The binder covers a patch of the H-type thioredoxin from Pseudoalteromonas where loops present a tryptophan, a tyrosine, a proline and two arginines, bordered by a lysine-bearing helix and a strand.

Target sequence: MKYVITSIISLFMAFSASAFEKQPFNETLFAELQNKGAVIMIDVYAPWCPTCKKQQKLFQQYHEQNPEKKFHVLVVDYDNDKQWVKKFRAPRQSTLLLYKGDKQFWYSVAETRFNVIEEKLNSAFKF

The starting design is a helical minibinder of 76 residues: NRLIREARRRVEELEERLRREGRLSEELLDEVADYLLYVNEEQEAIMRRGGHTEEGRRLAQELEEFIQQAIRIMQQ

The predicted pose of the binder on its target:
């Protein structure tokens, strides 16, 4: 009886959702992921930006619905990484750039519709 | 006001150059992106300091229209 209850609790803890792959932007890491043909989302983010927070919740939603599709979110700090904000030609926070390997697949500003983000990510994996 | 006039002039120049040349050079794209980033910073500052006033909201909205027009051009 007790080990049956313990087993159920352990099973629930083993099903805790993993977080989507998120790392601070790094030029070396970006180049390495591109060389591997990875699906990479450049996320120009500010902590004071509600749209940016919504977008990251949608990345998590996509990850939970598609755990086998591994994509990499590289976070460009809008406030502190202006060199990279300029390099990516991001006009503001909430700019998303989606890469498959070396190919820039999608560019958007302020996108928060899950079906749009889902479609672009799915298309990048098919590419 | 001066910021709005300068932003409008800049977008008009970009549109005319695009019509004349049929493409945007990498250098021009960099210049436009840098200017848009500057305008975005100014819009955010306006909203932080005066977003509760009609004048502040009006200025921010005028900047937003310019920013969106320029983004559409950059997506060519």
């Amino acid at each position: 009886m007790k080990y049956v209850i313990t087993s159920i609790i352990s099973l629930f803890m083993a099903f805790s959702a993993s977080a989507f792959e998120k790392q601070p932007f790094n030029e070396t890491l970006f180049a390495e992921l591109q060389n591997k043909g990875a699906v990479i989302m450049i996320d120009v983010y500010a902590p004071w930006c509600p749209t940016c927070k919504k977008q990251q919740k949608l990345f998590q939603q996509y990850h939970e619905q598609n755990p086998e599709k591994k994509f990499h979110v590289l976070v460009v700090d809008y406030d502190n990484d202006k060199q990279w904000v300029k390099k990516f030609r991001a006009p503001r926070q909430s700019t998303l750039l989606l890469y498959k390997g070396d190919k820039q697949f999608w560019y958007s500003v302020a996108e928060t519709r899950f079906n749009v983000i889902e479609e672009k990510l799915n298309s990048a994996f098919k590419f | 006001n001066r910021l709005i006039r300068e932003a409008r002039r800049r977008v008009e120049e970009l549109e005319e150059r695009l019509r004349r040349e049929g493409r945007l050079s990498e250098e021009l794209l960099d210049e436009v992106a840098d200017y848009l980033l500057y305008v975005n910073e100014e819009q955010e500052a306006i909203m932080r300091r005066g977003g509760h006033t009609e004048e502040g909201r009006r200025l921010a909205q005028e900047l937003e229209e310019f920013i969106q027009q320029a983004i559409r051009i950059m997506q060519q």

Its second helix runs from target R89 past P91 and R92 to Y78, K82 and W48, while its third meets target R92, Y107 and V109. All structures and binding changes here are computational predictions, not experimental observations. Each step makes replacements in the current lead, the best binder so far, initially the starting design.

## Step 1: positions 29 and 74

What do L29→P and M74→Q do, when L29 rests against target R89 and M74 only grazes R89 and Y107? The variant scores far below the start, and no reliable complex is predicted. Proline probably disrupts helix 2, though glutamine may share the blame.

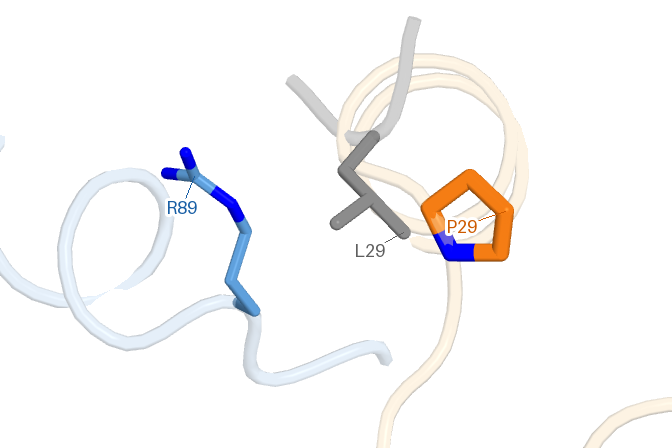
L29→P is shown beside target R89, with the old side chain gray, the new one orange and the target blue. The close-ups each come from a single predicted structure, whose polar contacts are dashed; the text follows the consensus of the predictions, so the two can differ.

## Step 2: positions 34 and 67

D34 hardly reaches target K86, while I67 leans on R92, so how do D34→K and I67→M fare? The predicted effect is strongly negative. The binder cannot be placed with confidence; perhaps lysine suits this positive surface poorly, or methionine supports R92 less well.

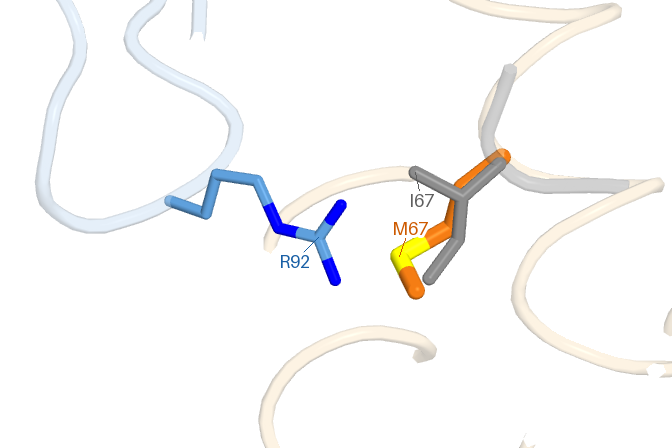
I67→M is shown near target R92, with the variant overlaid on the earlier pose.

## Step 3: positions 30 and 40

D30 forms a salt bridge with target R89, and N40 hydrogen-bonds to Y78, R92 and Q93. What follows from D30→F and N40→K? The pair is computed to be very unfavorable, with no dependable binding geometry. Removing an acid and putting a positive charge beside R92 could both contribute.

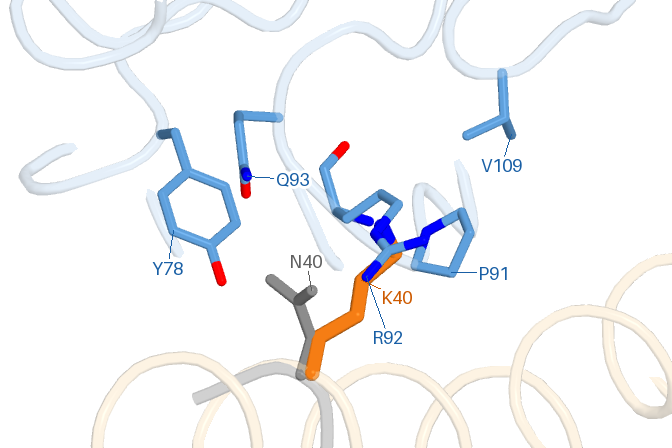
N40→K, overlaid on the earlier pose, appears among target Y78, P91, R92, Q93 and V109.

## Step 4: positions 37 and 40

What about acids, L37→E and N40→D, where L37 lies against target Y78, V85 and K86 and N40 bonds to Y78, R92 and Q93? This design scores far below the start. Its placement is uncertain, but burying charges is plausibly costly even on a positive surface.

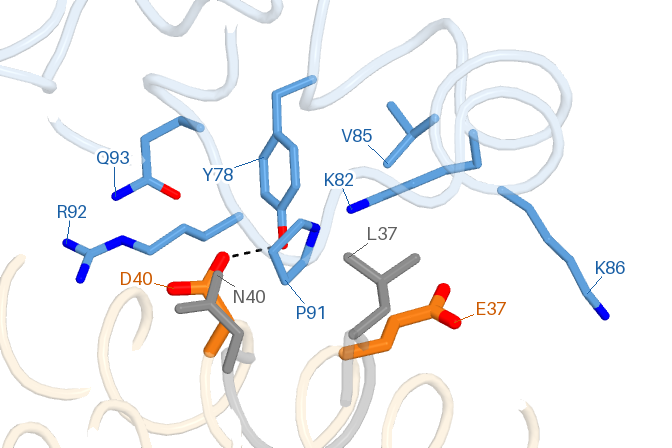
N40→D and L37→E are drawn with target Y78, K82, V85, K86, P91, R92 and Q93.

## Step 5: positions 41 and 44

E41 touches and hydrogen-bonds to target Y78 and pairs with K82; E44 lies on W48 and bonds to Q93. How do E41→D and E44→I compare? They are computed to be highly favorable, and both enter the current lead.

D41 keeps the hydrogen bond and salt bridge, while I44 gives up Q93 and covers both W48 and Y78. Binder L37 takes over from I71 against target P91, and M74 settles onto R89. A nonpolar side chain likely suits the two aromatic rings, though neither replacement is tested alone.

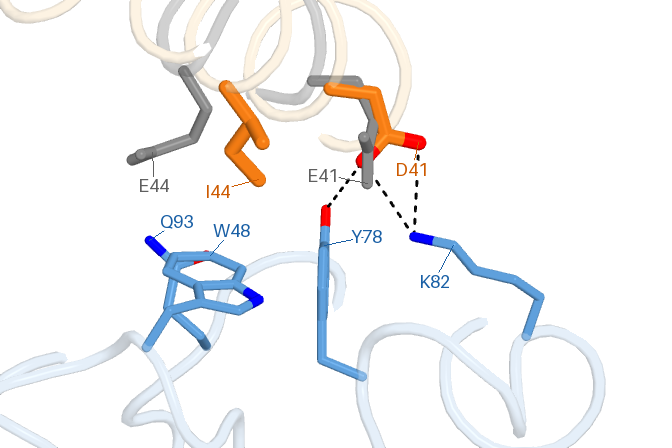
E44→I and E41→D face target W48, Y78, K82 and Q93.

## Step 6: positions 14 and 70

Neither L14 nor A70 steadily touches the target, so what comes of L14→F and A70→L? The predicted effect is positive, and both join the current lead. The new residues also lack steady contacts, but binder M74 gains target P91 and A33 eases off R89. The contacts offer no clear explanation; altered packing within the binder is one possibility.

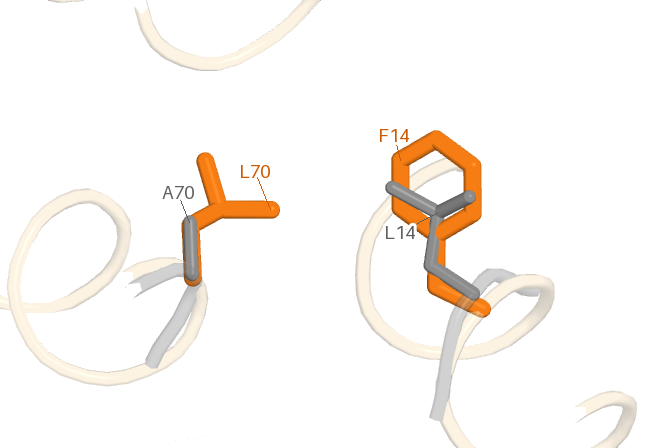
L14→F and A70→L are shown with no target residue near enough to draw.

## Step 7: positions 50 and 59

G50 and L59 likewise have no lasting target contact. Do G50→S and L59→R matter? The variant scores about level with the current lead, which stays. Neither new side chain engages the target, which probably explains the tie.

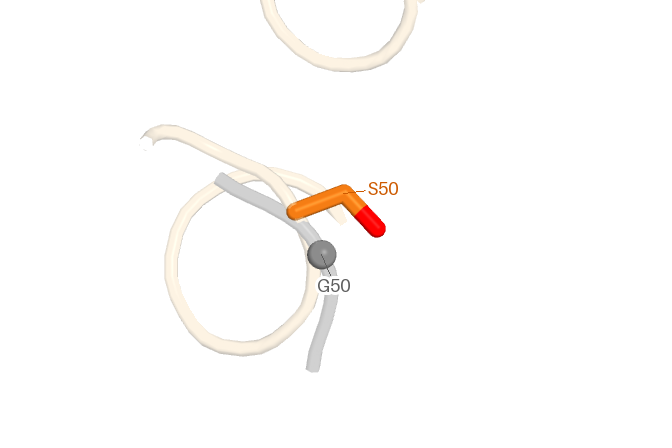
G50→S appears with no target residue in drawing range.

## Step 8: positions 29 and 44

With L29 against target R89 and I44 against W48 and Y78, what do L29→Y and I44→W bring? The result scores far below the current lead. Y29 keeps R89 and bonds to its backbone, but binder M74 loses that arginine, and W44 retains only target W48. Tryptophan may be too bulky to fit against both rings.

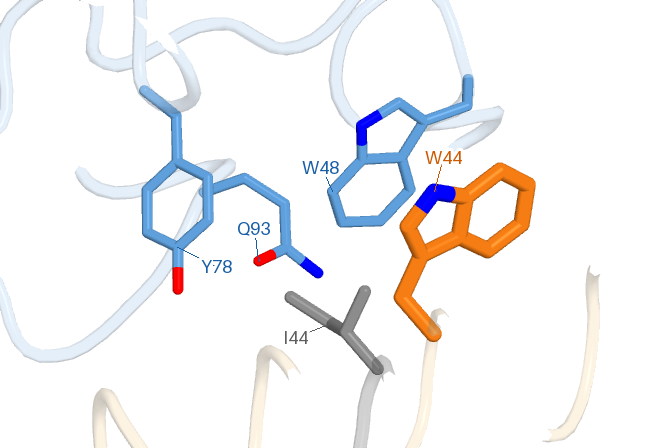
I44→W is shown with target W48, Y78 and Q93.

## Step 9: positions 64 and 74

E64 pairs with target R92, and M74 lies across R89 and P91. Where do E64→D and M74→F land? Together they are computed to be unfavorable. D64 keeps the salt bridge and binder A33 regains R89, but F74 moves to target Y107, suggesting that methionine's packing is worth more.

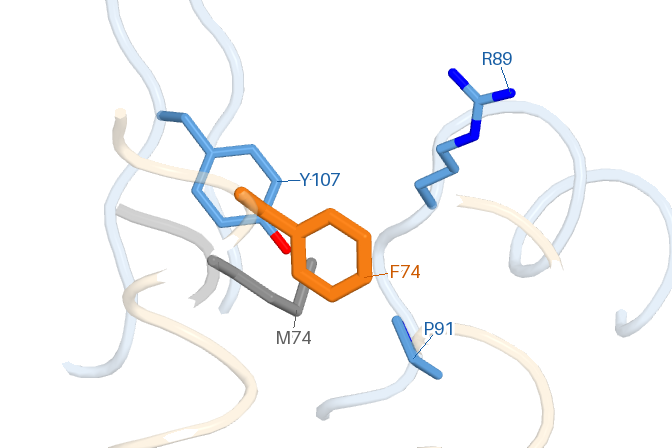
M74→F appears beside target R89, P91 and Y107.

## Step 10: positions 41 and 48

D41 bonds to target Y78 and K82, while binder R48 brushes target W48 and D79. What happens with D41→Q and R48→W? The predicted effect is negative. Q41 keeps only a hydrogen bond to K82, and the new tryptophan scarcely meets target W48. Losing the salt bridge and the Y78 bond is the likely cost.

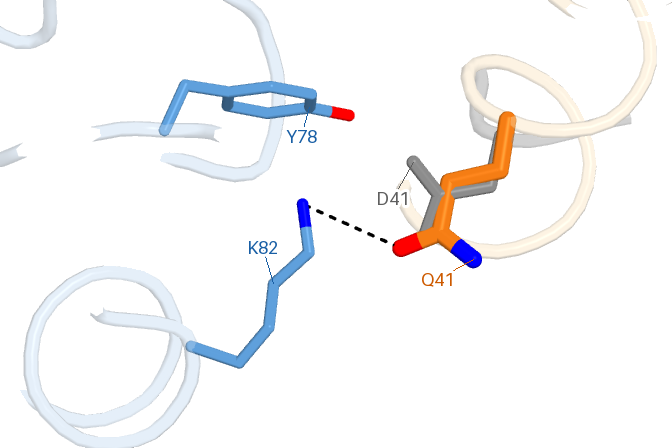
D41→Q is drawn with target Y78 and K82.

## Step 11: positions 26 and 29

How does target R89, paired with E26 and flanked by L29, receive E26→D and L29→W? The design scores below the current lead. W29 touches R89 and Y107, and binder D30 and D34 gain contacts with R89. However, the shorter D26 loses its hold, M74 leaves R89 and Q43 loses its bond to target R92, which apparently outweighs the gains.

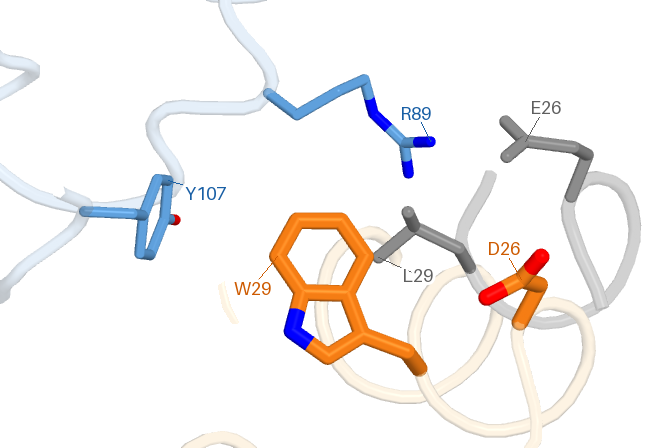
L29→W and E26→D are shown near target R89 and Y107.

## Step 12: positions 36 and 41

L36 sits on target P91, and D41 holds Y78 and K82. What do L36→M and D41→Y change? They are computed to be strongly unfavorable. M36 adds R92, while Y41 lies on Y78 and hydrogen-bonds to D79 and K82. Among other shifts, binder D30 switches from target R89 to K86. Neutral tyrosine cannot keep the K82 salt bridge, which may explain part of the drop.

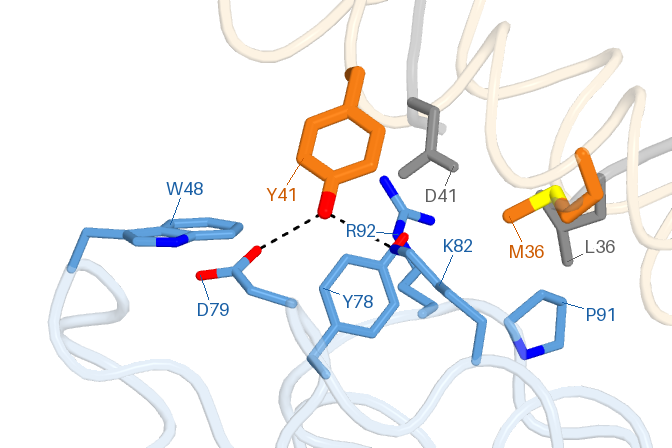
D41→Y and L36→M appear with target W48, Y78, D79, K82, P91 and R92.

## Step 13: positions 44 and 71

What of I44→Q and I71→V, given that I44 covers target W48 and Y78 and I71 meets V109? The predicted effect is negative. V71 still reaches V109, but Q44 loses Y78 and binder Q43 no longer bonds to R92. Of the residues tried at 44, only isoleucine spans both rings, a plausible advantage.

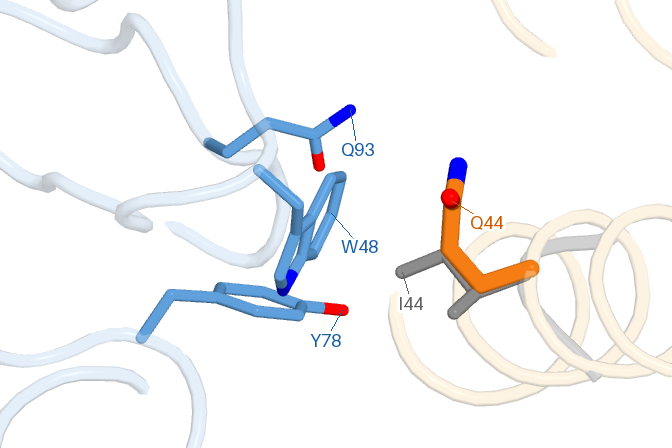
I44→Q is drawn beside target W48, Y78 and Q93.

## Step 14: positions 29 and 74

L29 and M74 both lie against target R89, and M74 also meets P91. How do the polar replacements L29→K and M74→Q perform? They score below the current lead. K29 still touches R89 but brings like charges together, while Q74 trades packing for hydrogen bonds to Y107 and the R89 backbone. Nonpolar neighbors seem to suit this arginine better here.

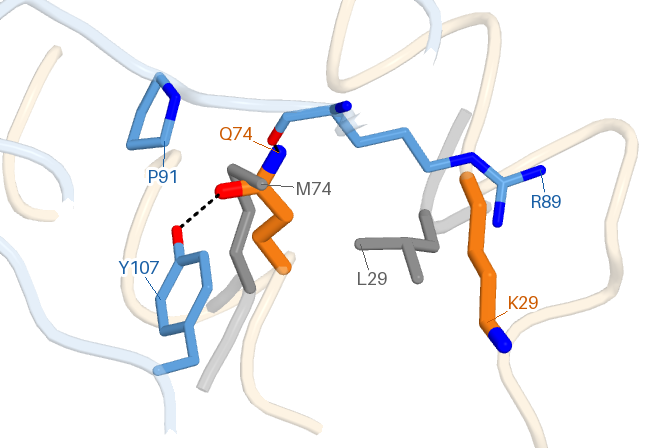
M74→Q and L29→K are shown with target R89, P91 and Y107.

## Step 15: positions 48 and 71

Binder R48 skims target W48 and D79, and I71 rests on V109. What is the outcome of R48→F and I71→P? The predicted effect is large and negative. F48 packs against target W48 and P71 keeps V109, but binder N40 and Q43 lose their hydrogen bonds to R92. Proline may distort helix 3 and unsettle that network.

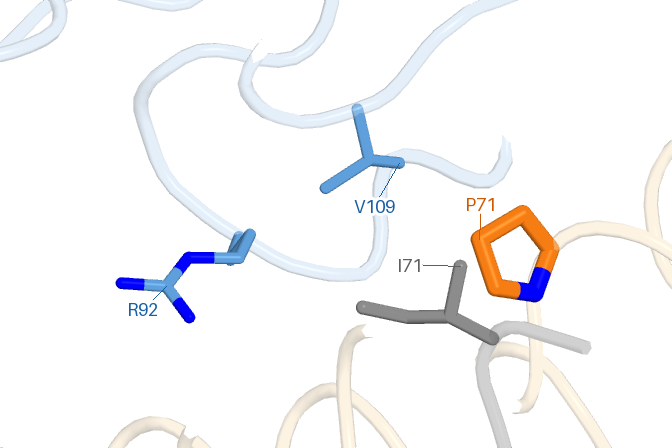
I71→P appears near target R92 and V109.

## Step 16: positions 30 and 36

D30 pairs with target R89 and L36 covers P91, so how do the larger D30→E and L36→F fit? The variant scores far below the current lead and yields no trustworthy complex. Phenylalanine might crowd P91, but there are no contacts to confirm this.

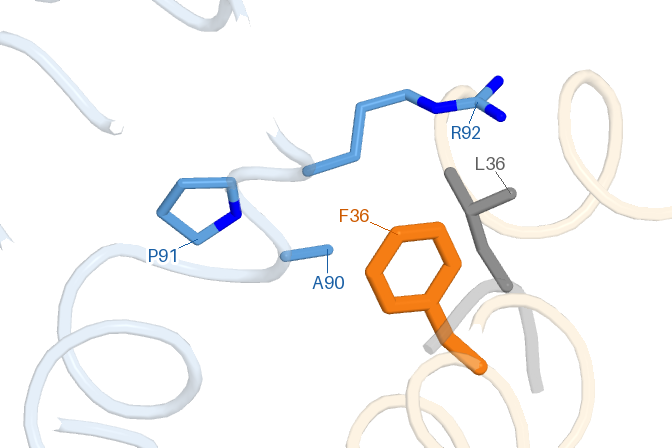
L36→F is drawn with target A90, P91 and R92.

## Step 17: positions 33 and 37

A33 just reaches target R89 and P91, while L37 nestles against Y78, K86 and P91. What do A33→I and L37→Y produce? The pair is computed to be very unfavorable. I33 meets P91, and Y37 contacts V85, K86, A90 and P91, bonding to the V85 backbone. Yet it leaves Y78, and binder L29 and M74 both lose R89, so the added bulk may displace more useful packing.

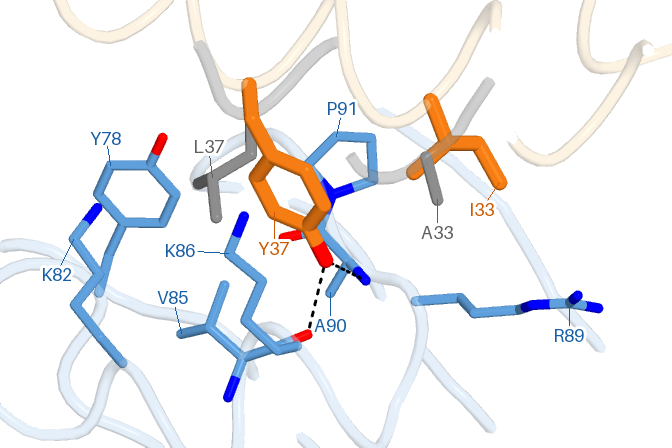
L37→Y and A33→I appear among target Y78, K82, V85, K86, R89, A90 and P91.

## What this target wants

The best design is that of step 6, which carries L14→F, E41→D, E44→I and A70→L. It scores far above the start, with a confidently predicted interface.

Final sequence: NRLIREARRRVEEFEERLRREGRLSEELLDEVADYLLYVNDEQIAIMRRGGHTEEGRRLAQELEEFIQQLIRIMQQ

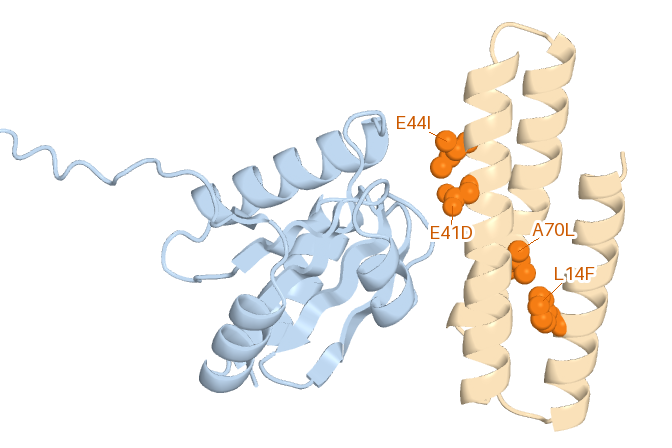
The final complex shows the target in pale blue and the binder in pale orange, with side chains that differ from the start as orange spheres.

The predictions favor a polar center, with binder N40 bonding to target Y78, R92 and Q93, and binder Q43 and E64 also holding R92. They favor acids facing the other positive charges: E26 and D30 at target R89, and D41 at K82. Around these belong medium-sized nonpolar side chains: I44 on target W48 and Y78, L36 and L37 around P91, L29 and M74 beside R89, I67 on R92, and I71 on V109.

Because replacements come in pairs, individual preferences remain inferences. The predictions nonetheless argue against prolines in the contacting helices, charges at 37 or 40, added lysines near the target's positive residues, loss of the acid at 41, and aromatic rings in place of the interface's leucines, isoleucine 44 or methionine 74.